Researcher: How can a small helical binder cover two tryptophans while also accommodating the charged side chains and loop backbone around them? That is the problem at this site on the mitomycin resistance protein from Acidobacteriota.

The target sequence is: MATARQLAELISIGPAMLRDFDMLGIHSVAQLSKQEPRKMYERLNRKTGQRQDPCVLDTFCAAVAQARNPRLPANQCQWWYWSRKRKSTAHKEREATTRDARGPRVSQRDRQSPAEG

The starting 66-residue minibinder is: MAEITLEEFKEMLEAFDGDVEGFTEEALRVAYERFQEAFENYDQSSPEFFAAMKEAYEYLKKLLEQ

Modeller: Every structure and outcome here is computed, and none comes from an assay.

Researcher: Would you expect M12A/S45E to help this binder engage the target?

Modeller: No, it should hinder engagement. The binder's Met12, in helix 1, lies against target Trp79 and Trp80, while its loop residue Ser45 hydrogen-bonds to the backbone of target Gly14 and Met17. The variant has no reliable pose; lost tryptophan packing or a crowded loop could be responsible.

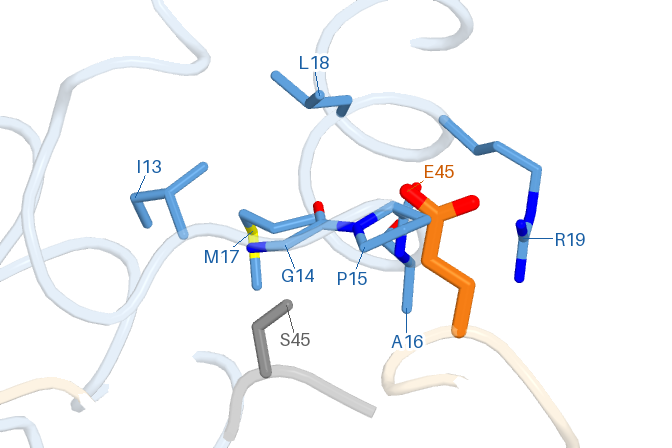
S45E overlaid on the earlier pose, with the old side chain gray, the new one orange and target residues, including Gly14 and Met17, blue. Dashes in these pictures mark polar contacts in a single prediction; the discussion ignores those that don't recur across predictions.

Researcher: So if I introduce F16I/K54R, does binding go down?

Modeller: No, predicted binding goes up, and this becomes the baseline. In binder helix 3, Arg54 forms a salt bridge to target Asp53 that lysine lacked. Binder Ile16 only grazes target Cys55 and Trp79, where phenylalanine packed, so the charge pair is the likelier contributor, though neither replacement is isolated.

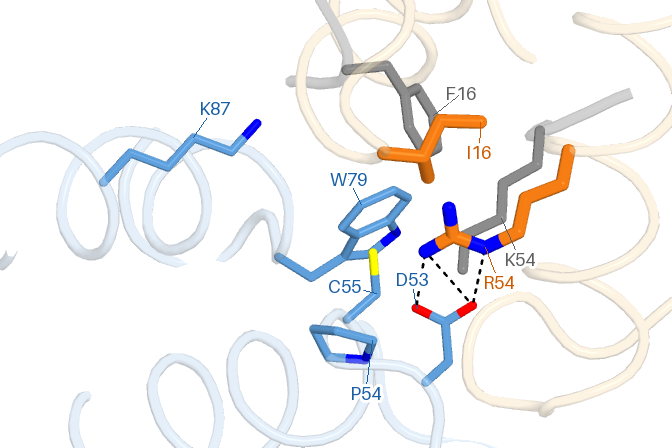
F16I/K54R with target Asp53, Cys55 and Trp79.

Researcher: True or false: Y32F/F39T weakens binding.

Modeller: False; predicted binding barely shifts, and the baseline stays. Neither helix 2 position holds a target contact before or after. Elsewhere, the binder gains packing against target Trp80 and Ser12 but loses a hydrogen bond to target Ala16.

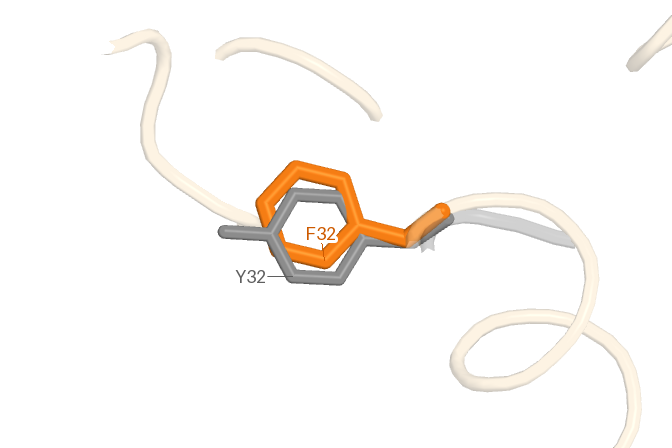
Y32F, with the old binder laid onto the new pose and no target residue near enough to draw.

Researcher: Is the E8Q/L28F variant a poorer binder than the baseline?

Modeller: No, it is modelled as equivalent and is not kept. Binder Gln8 gives up glutamate's packing against target Trp80, and binder position 28 stays out of contact. That packing may be dispensable, or offset by new contacts from binder Ile16.

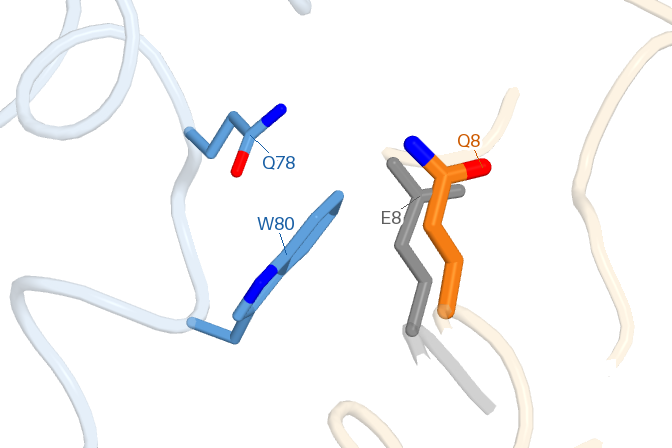
E8Q beside target Gln78 and Trp80.

Researcher: If the binder carried E8V/D43Y/R54V, would binding get stronger?

Modeller: No, it is predicted to weaken greatly, with no dependable pose. Valine cannot keep binder Arg54's salt bridge. Binder Asp43 also fits against target Gly14 and Pro15 and hydrogen-bonds to the target's Ala16 backbone, an arrangement that bulky tyrosine may disrupt.

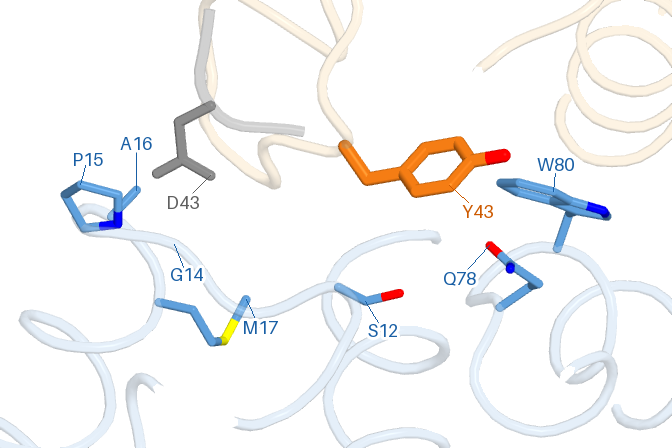
D43Y overlaid on the earlier pose, near target Gly14, Pro15 and Ala16.

Researcher: Would the E14S/S45R variant bind less well than the baseline?

Modeller: Yes, less well in the prediction, and its placement is uncertain. Binder Glu14 has a backbone hydrogen bond with target Lys87, which serine could in principle retain. I suspect arginine more, since it may be too long for binder Ser45's niche beside target Ile13 and Met17.

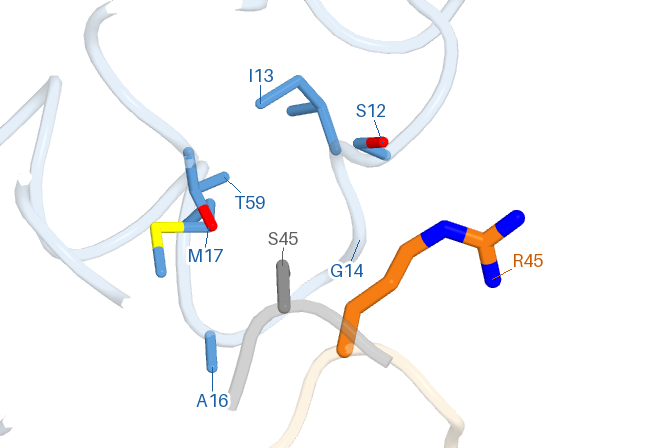
S45R with target Ile13, Gly14 and Met17.

Researcher: Would you expect A15D/S45D to help engagement?

Modeller: No, it should hinder engagement severely. Binder Ala15 rests against target Trp79 and Trp80, and binder Ser45 bonds to the target's backbone. No convincing pose emerges, but both replacements could bury a negative charge without a partner.

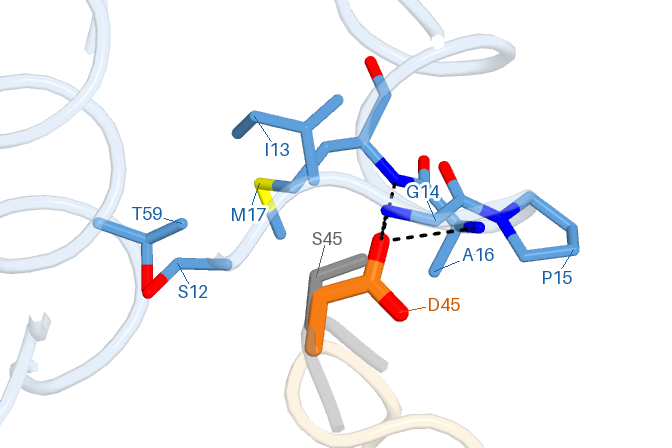
S45D near target Gly14, Ala16 and Met17.

Researcher: If I introduce E8K/E11Q/F50A, does binding go down?

Modeller: Yes, computed binding drops sharply, leaving no trustworthy pose. Binder Phe50, in helix 3, packs against target Asp53, Cys55, Val56 and Trp79, and alanine would probably leave a gap. Binder Glu8 and Glu11 both touch target Trp80, so their replacements may contribute.

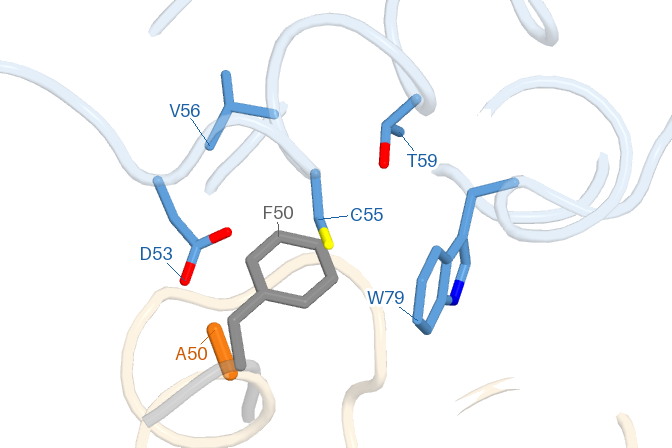
F50A overlaid on the earlier pose, facing target Cys55, Val56 and Trp79.

Researcher: True or false: I16E/F50K makes this a weaker binder.

Modeller: True, it is predicted to be far weaker, and it cannot be placed reliably. Binder Ile16 only brushes the target, whereas binder Phe50 covers a largely nonpolar patch. Trading that ring for a charged lysine is plausibly the greater cost.

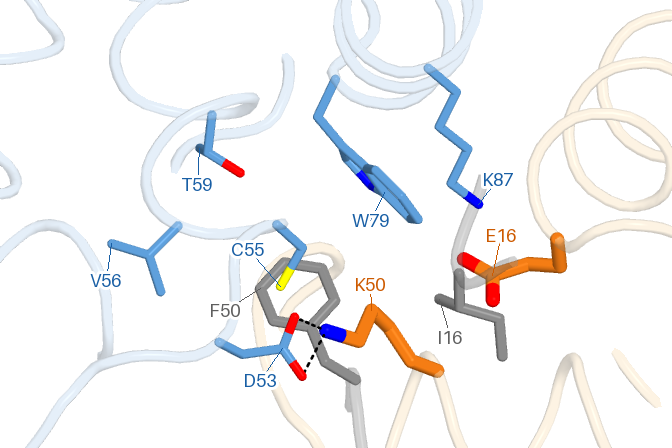
I16E/F50K with target Cys55, Val56, Trp79 and Lys87.

Researcher: Is E33A/F39T/M53L a poorer binder than the baseline?

Modeller: No, it is modelled as better, and all three replacements carry forward. Binder Leu53 packs against target Trp79, which methionine did not steadily reach. Binder Gln44 gains a hydrogen bond to that tryptophan, while binder Phe49 loses contact with it. The two helix 2 positions stay off the interface, so leucine's branched, nonpolar shape is a plausible but unisolated cause.

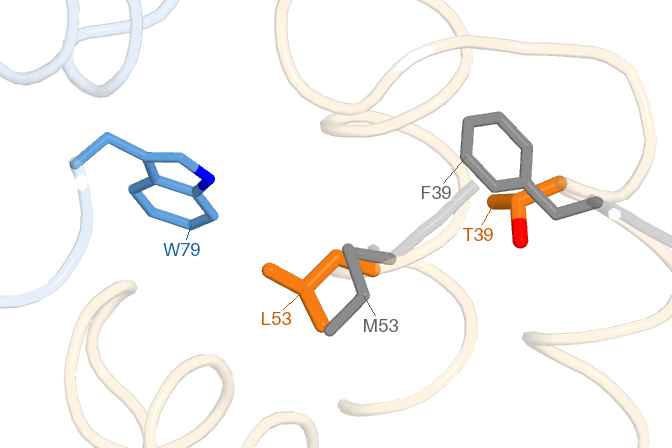
M53L and F39T with target Trp79.

Researcher: With M12Y/S45I, would binding get stronger?

Modeller: No, it is expected to weaken markedly, and the pose is unresolved. Isoleucine lacks binder Ser45's hydroxyl for bonding to the target's backbone, and rigid tyrosine may fit the target's tryptophans less well than the binder's flexible Met12.

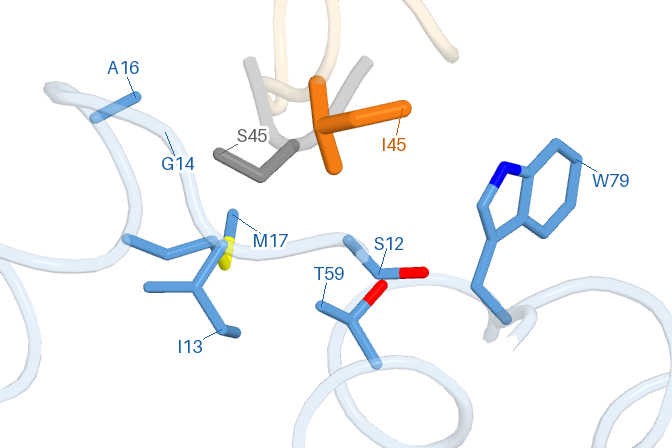
S45I beside target Ile13, Gly14 and Met17.

Researcher: Would S45H/F50L/L53E bind less well than the baseline?

Modeller: Yes, far less well by prediction. Without a credible pose I can only infer why: histidine may crowd the target's loop, leucine covers less than the binder's Phe50 ring, and glutamate puts charge where binder Leu53 meets target Trp79.

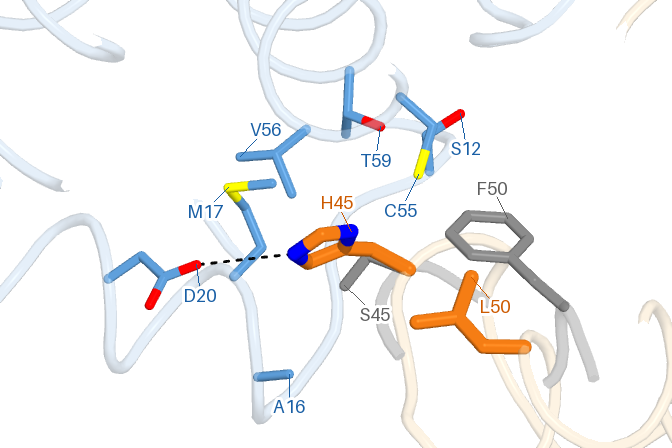
S45H and F50L with target Met17, Cys55 and Val56.

Researcher: Would you expect A15V/I16E to help?

Modeller: No, modelled engagement seems unaffected, so the baseline stands. Binder Val15 trades alanine's contact with target Trp80 for target Ser83, Arg84 and Lys87. Binder Glu16 loses isoleucine's packing against target Trp79, but binder Phe49 returns to that ring. These gains and losses may cancel.

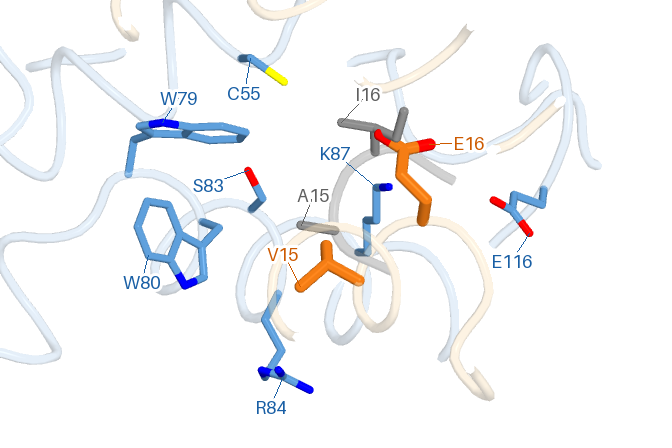
A15V/I16E with target Trp79, Trp80, Ser83, Arg84 and Lys87.

Researcher: So if I introduce A15V/S46F, does binding go down?

Modeller: Yes, predicted binding drops steeply, with no settled pose. Valine was tolerated alongside I16E, so suspicion falls on replacing binder Ser46. That loop residue only skims target Ala16, and a phenyl ring there might clash or distort the loop.

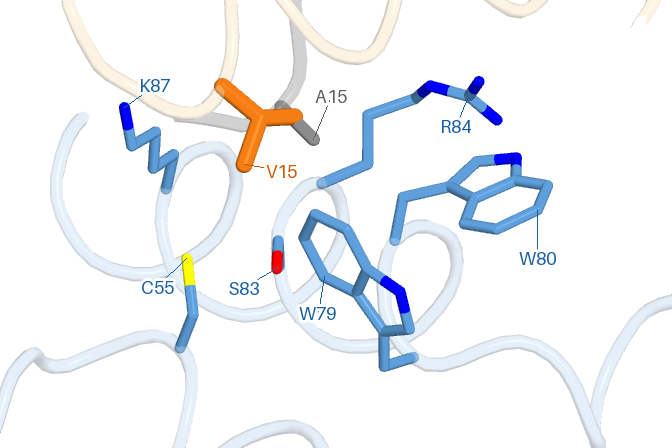
A15V near target Trp80, Ser83 and Arg84.

Researcher: True or false: D17Y/L64Q weakens binding.

Modeller: False, it is predicted to bind far more strongly and becomes the baseline. Binder Asp17, in helix 1, had a salt bridge to target Lys87, yet tyrosine makes no lasting contact, nor does binder position 64 before or after. Binder Ala15 gains packing against target Arg84, and binder Ile16 against target Cys55, but the contacts do not explain so large a gain.

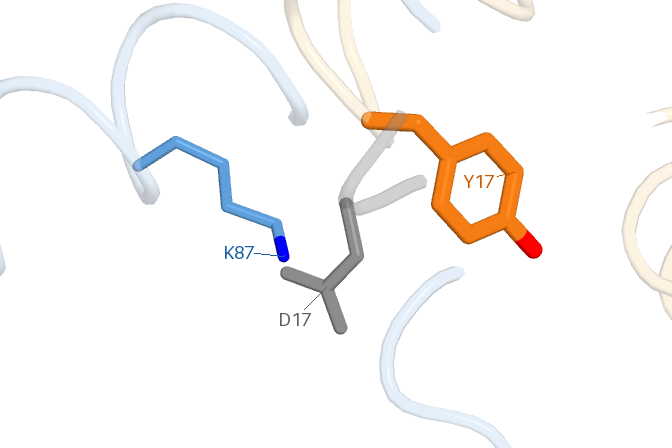
D17Y with target Lys87.

Researcher: Is I16W/P47W a poorer binder than the baseline?

Modeller: Yes, a much poorer one as computed, with no secure placement. Binder Ile16 fits against target Cys55 and Trp79, while binder Pro47, in helix 3, just reaches target Ala16. Either new tryptophan could be too large, and losing proline may alter the start of the helix.

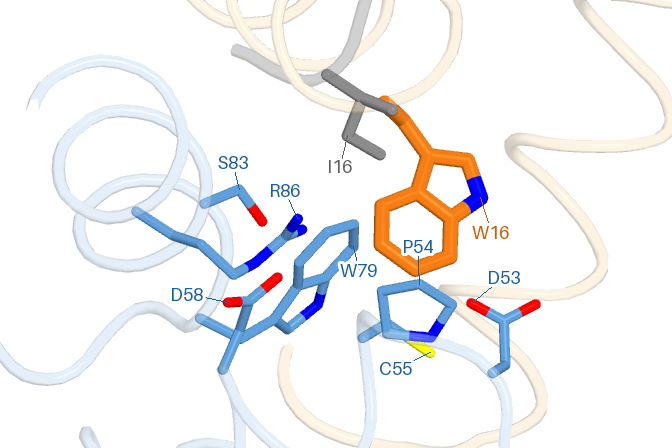
I16W near target Cys55, Trp79 and Ser83.

Researcher: Which design comes out best overall?

Modeller: The one carrying F16I/D17Y/E33A/F39T/M53L/K54R/L64Q, which has a confidently modelled interface and is predicted to bind far better than the start.

Its sequence is: MAEITLEEFKEMLEAIYGDVEGFTEEALRVAYARFQEATENYDQSSPEFFAALREAYEYLKKLQEQ

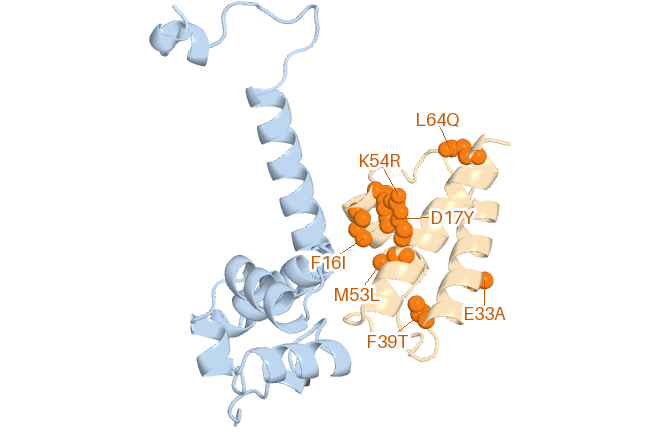
The final complex, with the target pale blue, the binder pale orange and side chains that differ from the start as orange spheres.

Researcher: What does this target want from a binder?

Modeller: The predictions favor nonpolar cover for target Trp79 from binder Met12, Ile16, Phe50 and Leu53, with the Phe50 ring also reaching target Cys55 and Val56. Binder Glu8, Glu11, Met12 and Ala15 surround target Trp80. In the binder's loop, polar Asp43 and small, hydroxyl-bearing Ser45 bond to the target's backbone, and Gln44 bonds to target Trp79. Binder Arg54, Tyr17 and Gln64 arrive with improvements but make no steady contact in the final model.

The predictions disfavor bulk or charge at binder position 45, losing the ring at 50, and large aromatics in or beside that loop. Binder positions 8, 15 and 16 tolerate some change, though variants with Asp15 or Trp16 fare badly. Since every variant combines replacements, these preferences remain inferences.